Side-chain replacements in a minibinder against clathrin heavy chain

The target is clathrin heavy chain from Dreissena polymorpha.

Target sequence: MCSEYCWERIYVTNNPQHKLITLATDGALISTFMDPELQYPWGVHVTPYGQVLVCGHISHTVMQVDREGSKKLATLISKSDGVSRPISVCYNTNTHQIIVGLYRLDKIKVLE

Starting binder, the first template: QNHSSVAAHRKDKSVDISAHFELDENGRPRWAVIFNYKDGTVETYYAKTLEEALEKIRKFLLSQ

A model of the two together, with the target as the first chain:
């Protein structure tokens, strides 16, 4: 039985080329994503619900991209939210929080 | 490539799959492929290239 979580995808950030690349499990290219708000992408995380979250290290953003990796759904976090130079992101389903690791600050930013 | 990372989505959420570039204890480059299981178990495998790391992930997904 297939549900909303039956999609298998591999998401790869290409930091120097400012791309998020999405592959099928057989290695086929599904999409290449670029956006002005995604500069030097670093960390990428897939939530248990199939939401793709990616950090723009130099753009100071955390962005949600669709399941196919082809379009921006939202810019969830920006510098105005107090996040600078993010390098990692994850989502805690128990607390409904986005946890963002910041470059060389030895701290995290917790956001809802 | 040095700051690139990988995440994988699979229908069985019992494991979180990621990979990242790092240097080993001798300063030589490698990719670490990490399988985080819900019970807290972590398995780490190493690869010399991004392509090899991706192949390890694909083989895992196909073996499930």
């Amino acid at each position: 039985m297939c549900s909303e979580y039956c999609w298998e995808r591999i998401y790869v950030t290409n930091n120097p080329q400012h791309k998020l690349i999405t592959l099928a499990t057989d290695g086929a290219l599904i999409s290449t994503f670029m956006d002005p708000e995604l500069q030097y992408p670093w960390g990428v995380h897939v939530t248990p619900y199939g939401q793709v979250l990616v950090c723009g290290h130099i753009s100071h953003t955390v962005m949600q991209v669709d399941r196919e990796g082809s379009k921006k759904l939202a810019t969830l976090i920006s510098k105005s939210d107090g996040v600078s130079r993010p390098i990692s992101v994850c989502y805690n389903t128990n607390t409904h929080q986005i946890i963002v690791g910041l470059y060389r600050l030895d701290k995290i930013k917790v956001l809802e | 490539q040095n700051h690139s990372s990988v995440a994988a989505h699979r229908k069985d959420k019992s494991v979180d799959i990621s990979a990242h570039f790092e240097l080993d204890e001798n300063g030589r480059p490698r990719w670490a492929v990490i399988f985080n299981y819900k019970d807290g178990t972590v398995e780490t495998y190493y690869a010399k290239t991004l392509e090899e790391a991706l192949e390890k992930i694909r083989k895992f997904l196909l073996s499930q």

Every structure and binding outcome here is a computed prediction, not a measurement.

The first candidate carries A7V+K11W. Binder A7, in the first strand, pairs its backbone with target Y11 and rests against V44 and H45, while binder loop residue K11 touches target Y5 and C6. Can this candidate out-bind the template?

Prediction: No, it falls short. No reliable bound arrangement emerges, so contacts cannot show which replacement is responsible.

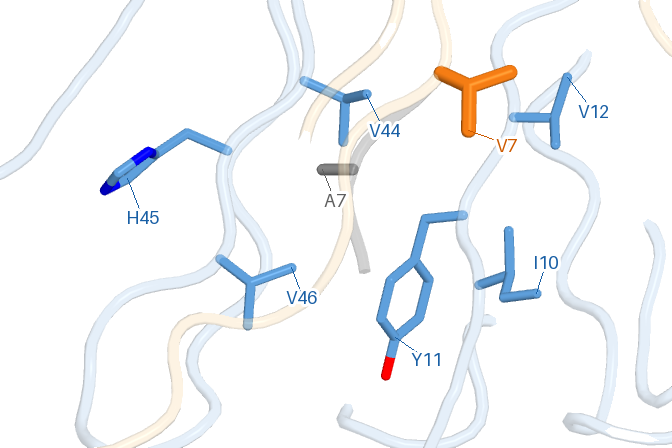
A7V laid onto the template's pose near target Y11, V44 and H45, with the old side chain gray, the new one orange and target residues blue. The close-ups each come from a single predicted structure, whose polar contacts are dashed; the text follows the consensus of the predictions, so the two can differ.

Binder R10, in the loop after that strand, lies against target E8. Does R10T leave binding intact?

Prediction: Yes, and it improves it, so this becomes the template. T10 only grazes target W7 and E8, but binder K11 and L61 now reach E8, while binder S5 loses a hydrogen bond to target T13. The shorter side chain may make room for its neighbors.

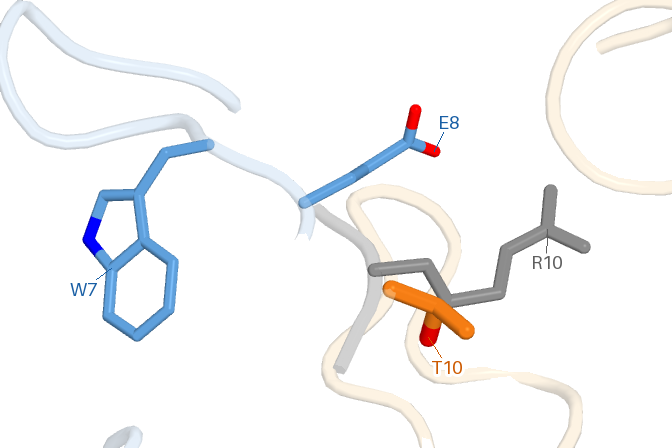
R10T beside target W7 and E8.

Binder N2 has no lasting contact, H3 touches and hydrogen-bonds to target W42, and binder S4 bonds to the backbone of target T13 and N15. How does N2L+H3S+S4T change affinity?

Prediction: It probably lowers it. L2 pairs with target N15 and touches P16, S3 bonds to target T13, and T4 engages target T13, N15, P41 and W42. The strand's tip seems to slip by one residue, perhaps into a poorer fit.

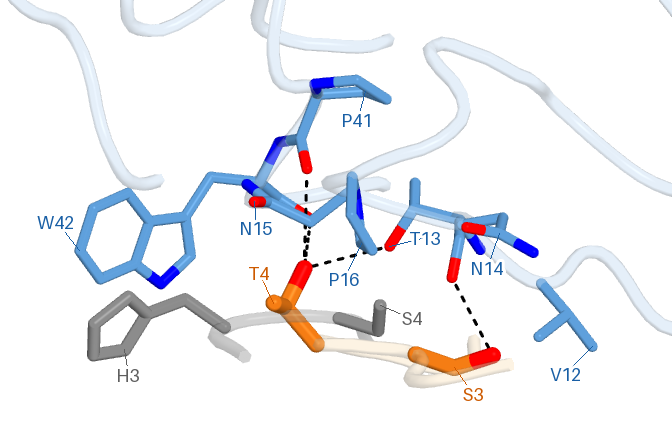
S4T and H3S near target T13, N15, P41 and W42.

A7M lengthens the small binder side chain facing target V44 and H45. How is binding affected?

Prediction: Negatively. M7 keeps alanine's contacts, while binder S5 loses its hydrogen bond to target V44 and regains one to T13. The extra bulk may nudge the strand out of place.

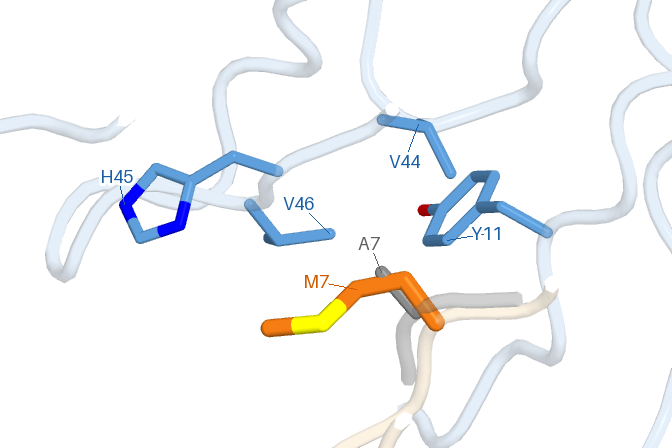
A7M near target Y11, V44, H45 and V46.

Binder H3 leans on target W42, and binder A8 only brushes target R9, I10 and V46. Could you please tell me whether H3Y+A8G loses or gains affinity?

Prediction: It loses a great deal, and no dependable complex is modeled. Glycine may loosen the strand, or tyrosine may fit poorly, but the effects cannot be separated.

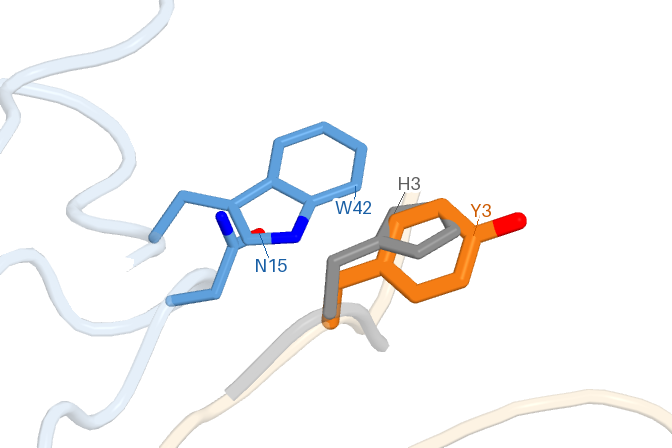
H3Y beside target N15 and W42.

Binder strand residue H9 pairs with target R9, bonds to the backbone of W7, and touches W7 and V46. Binder helix residue L61 meets target E8, I10 and T25. Can H9L+L61E out-bind the template?

Prediction: Yes, it can, and both replacements carry forward. L9 keeps the backbone pairing and nestles among target W7, R9, V46, P48, G50 and R67, while E61 retains target E8 and T25 but leaves I10. Binder T10 gains a hydrogen bond to target W7, and binder K13 reaches target P48. Broader nonpolar packing is a plausible reason, though neither replacement is isolated.

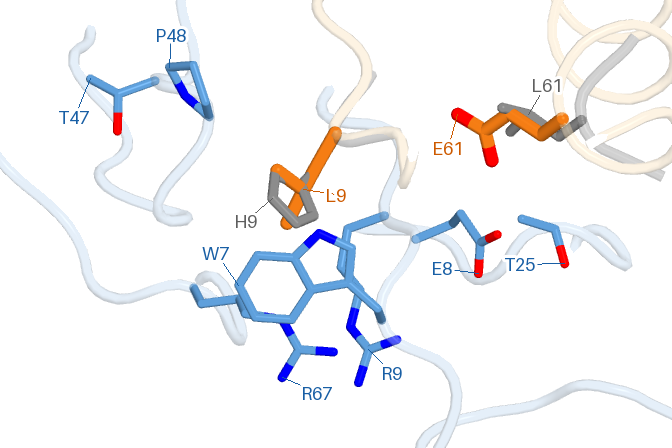
H9L and L61E with target W7, E8, R9, T25, P48 and R67.

L9R puts a long, charged side chain where the binder's leucine meets target W7, V46 and P48. Does it leave binding intact?

Prediction: No, it impairs binding severely. The binder cannot be placed with confidence. In this template, arginine may be hard to accommodate in a partly nonpolar site near target R67.

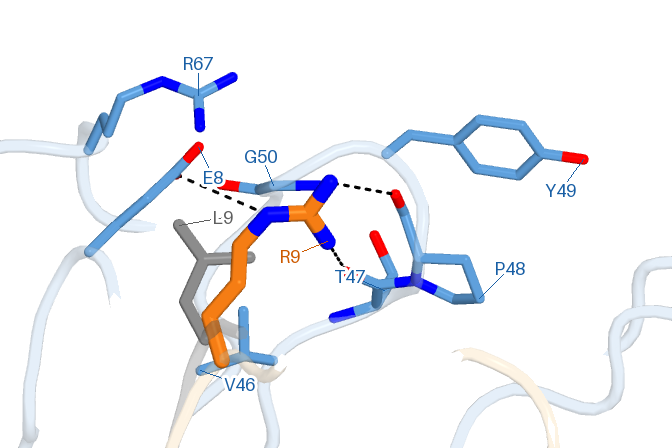
L9R near target V46, P48, G50 and R67.

Binder S5 pairs with target T13 and bonds to the backbone of W42 and V44, while binder A7 faces target V44 and H45. How does S5F+A7L change affinity?

Prediction: It probably lowers it sharply. No trustworthy pose results. Two bulky groups on the same face of the strand may hold it too far from the target to pair.

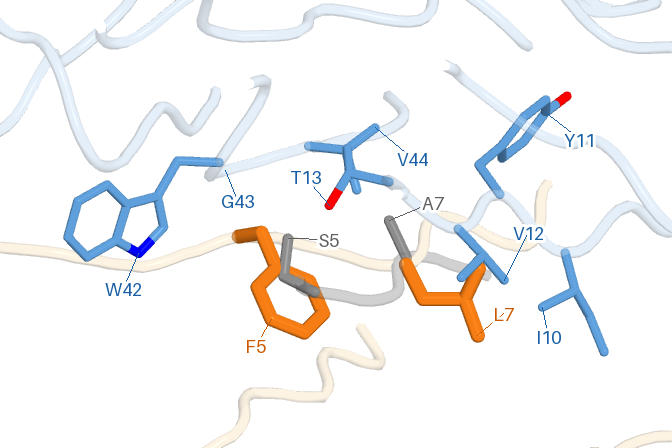
S5F and A7L laid onto the template's pose near target Y11, T13, W42 and V44.

Binder H3 touches target W42, binder S4 bonds to target T13 and N15, and binder L9 fills the site around target V46 and P48. How is binding affected by H3Y+S4F+L9T?

Prediction: Very negatively, with no convincing complex to inspect. Phenylalanine lacks serine's hydroxyl and threonine offers less nonpolar surface than leucine, but any of the three replacements could be responsible.

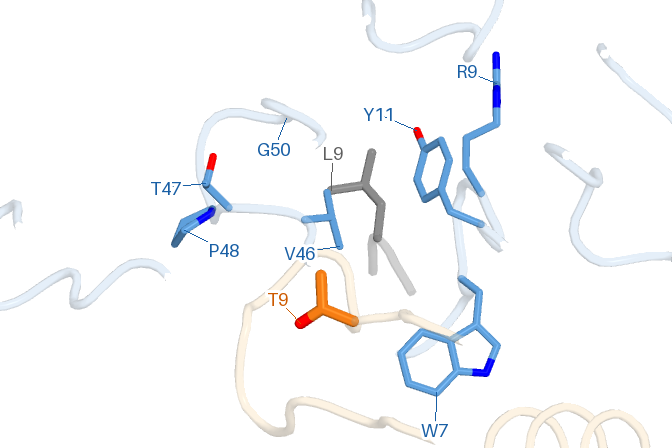
L9T near target W7, R9, V46 and P48.

S4L+A7Q+E61H alters the binder's serine bonded to target T13 and N15, its alanine against target V44 and H45, and its glutamate against target E8 and T25. Would you kindly say whether affinity is lost or gained?

Prediction: Much is lost, and the binder's position becomes uncertain. Removing the hydroxyl and crowding position 7 are both possible causes.

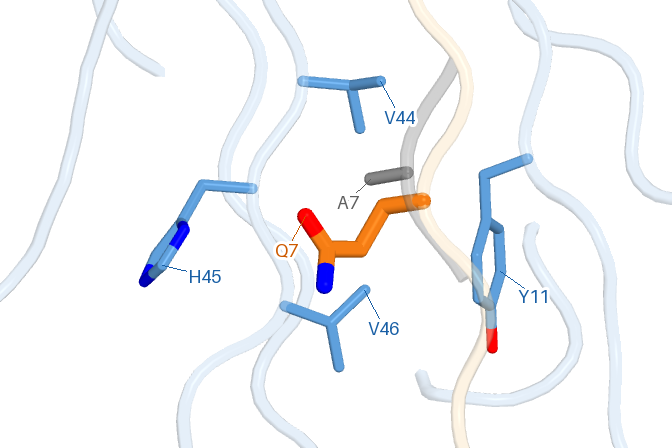
A7Q near target Y11, V44, H45 and V46.

Binder S5 bonds to target T13, W42 and V44, binder L9 sits among target W7, V46 and P48, and binder loop residue K13 also touches P48. Can S5N+L9R+K13G out-bind the template?

Prediction: Yes, it can, and it becomes the template. N5 keeps the bonds to target T13 and W42 and now rests on W42, while binder H3 leaves W42 for target N15 and P16. Binder R9 hydrogen-bonds to the backbone of target V46 and T47 and lies along P48, which G13 scarcely reaches. L9R alone is strongly disfavored, so context matters: perhaps removing the lysine frees space and relieves charge repulsion, or asparagine reseats the strand.

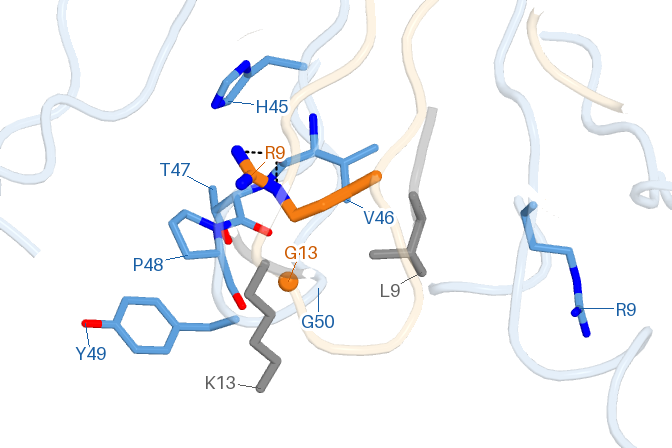
L9R and K13G beside target V46, T47 and P48.

Binder I57, in the helix, presses against target I10. Does I57W leave binding intact?

Prediction: No, it impairs binding greatly, leaving no credible pose. Tryptophan is probably too large for the space where the two isoleucines meet.

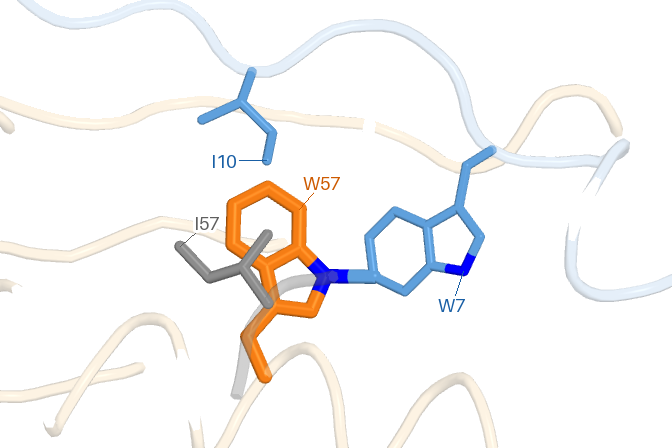
I57W near target W7 and I10.

Binder K11 touches target W7 and E8, with a backbone hydrogen bond to E8. Binder D16, in the second strand, skims target H45 and V46, and binder helix residue L62 skims target T25. How does K11N+D16N+L62F change affinity?

Prediction: It probably lowers it greatly. N11 pairs with target C6 and keeps touching E8 but leaves W7. N16 grazes target V46, F62 finds no stable partner, and binder E61 loses target E8 and T25. Both loop and helix may be displaced, with no single replacement clearly to blame.

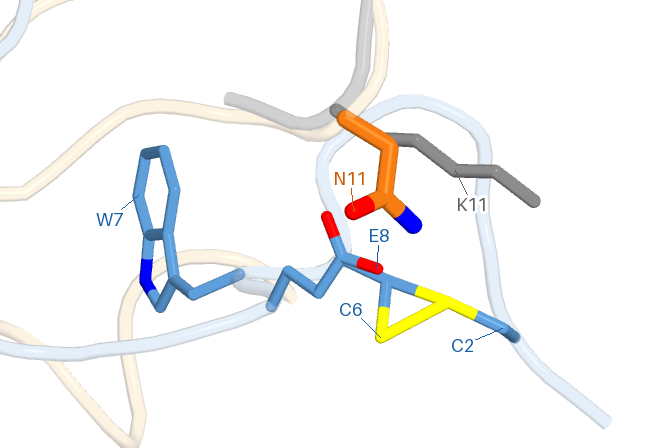
K11N near target C2, C6, W7 and E8.

Binder R58 stretches from the helix across the target loop of T25, D26 and G27. How is binding affected by R58N?

Prediction: Very negatively. N58 touches and hydrogen-bonds to target T25 but misses D26 and G27. Farther away, binder H3 and S4 lose bonds to target N15 and T13, respectively. Arginine's reach and positive charge probably suit this acidic loop.

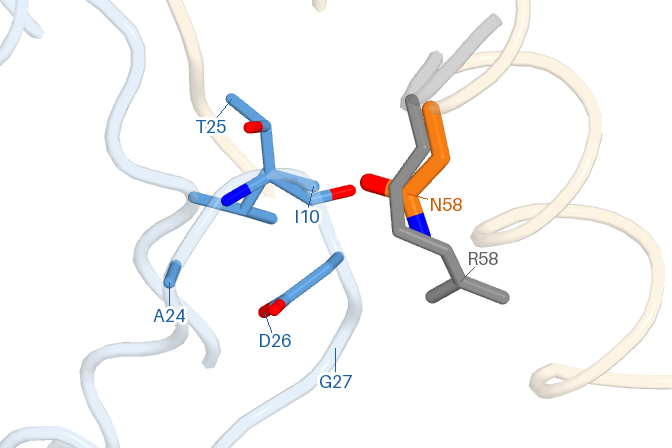
R58N beside target T25, D26 and G27.

Binder A7 faces target V44 and H45, binder R58 covers target T25 through G27, and binder L62 lightly meets target T25. Could you tell me whether A7L+R58P+L62H loses or gains affinity?

Prediction: It loses heavily, and no reliable complex is found. Leucine may crowd the strand, and proline removes arginine's reach and may distort the helix.

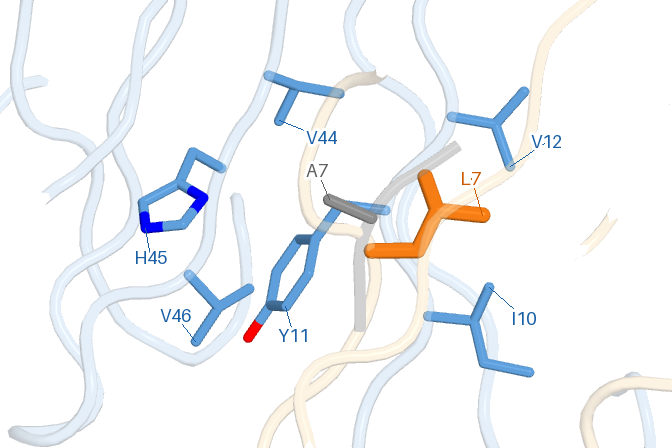
A7L laid onto the template's pose near target Y11, V44 and H45.

Binder R9 bonds to the backbone of target V46 and T47, binder loop residue K48 has no lasting contact, and binder E61 touches target T25 and the like-charged E8. Can R9H+K48D+E61L out-bind the template?

Prediction: No, it falls short. H9 still touches target V46, T47 and P48 but lacks the hydrogen bonds, which may explain the loss. D48 remains unengaged, L61 meets target I10 and T25, and binder R58 also reaches I10.

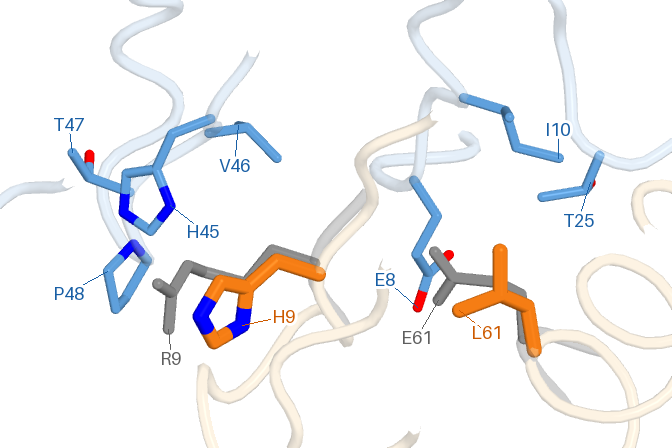
R9H and E61L with target I10, T25, V46, T47 and P48.

E61L alone removes the binder's negative charge beside target E8 and T25. Does it leave binding intact?

Prediction: Yes, essentially untouched, and the template keeps E61. L61 touches target E8, I10 and T25. The tie suggests that the previous loss comes from R9H or K48D, and that H9L contributes more than L61E to their joint gain, although that template differs.

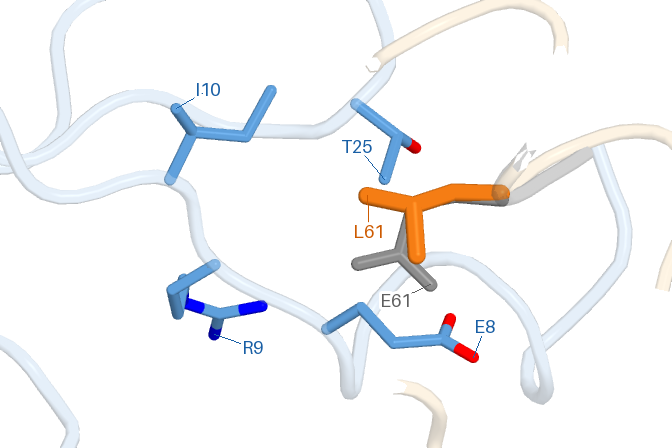
E61L near target E8, I10 and T25.

The best design of the series carries S5N+H9R+R10T+K13G+L61E relative to the start. It has a confidently modeled interface and is predicted to bind far better.

Final sequence: QNHSNVAARTKDGSVDISAHFELDENGRPRWAVIFNYKDGTVETYYAKTLEEALEKIRKFELSQ

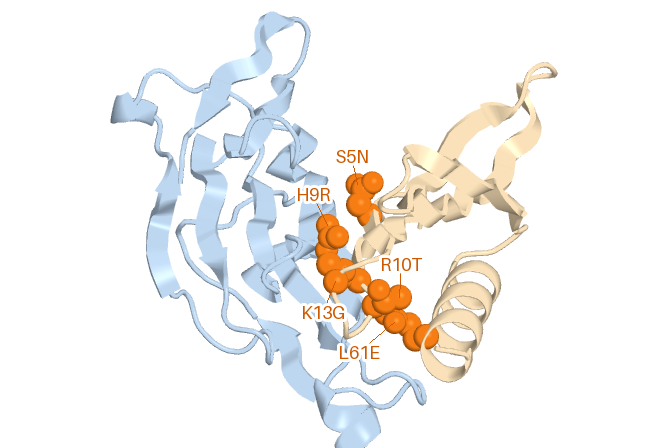
The whole final complex, with the target pale blue, the binder pale orange and side chains that differ from the start as orange spheres.

The predictions favor a binder strand whose backbone pairs with target Y11, T13 and N15. Along it they favor small polar residues at binder positions 4 and 5, valine at 6 against target V12, and alanine at 7, where every candidate with a larger residue fares worse. Position 9 can use leucine to pack around target V46 and P48, or arginine to bond to the target backbone, though arginine is favored only alongside S5N+K13G. In the following loop, threonine is preferred to arginine at 10, and lysine at 11 stays against target W7 and E8.

On the binder's helix, the predictions favor isoleucine at 57 against target I10 and a long, positive arginine at 58 across target T25 through G27, while 61 accepts glutamate or leucine. They disfavor added bulk at 7 or 57 and shortening at 58, and, less certainly because other replacements come along, large nonpolar or aromatic groups at 3 through 5.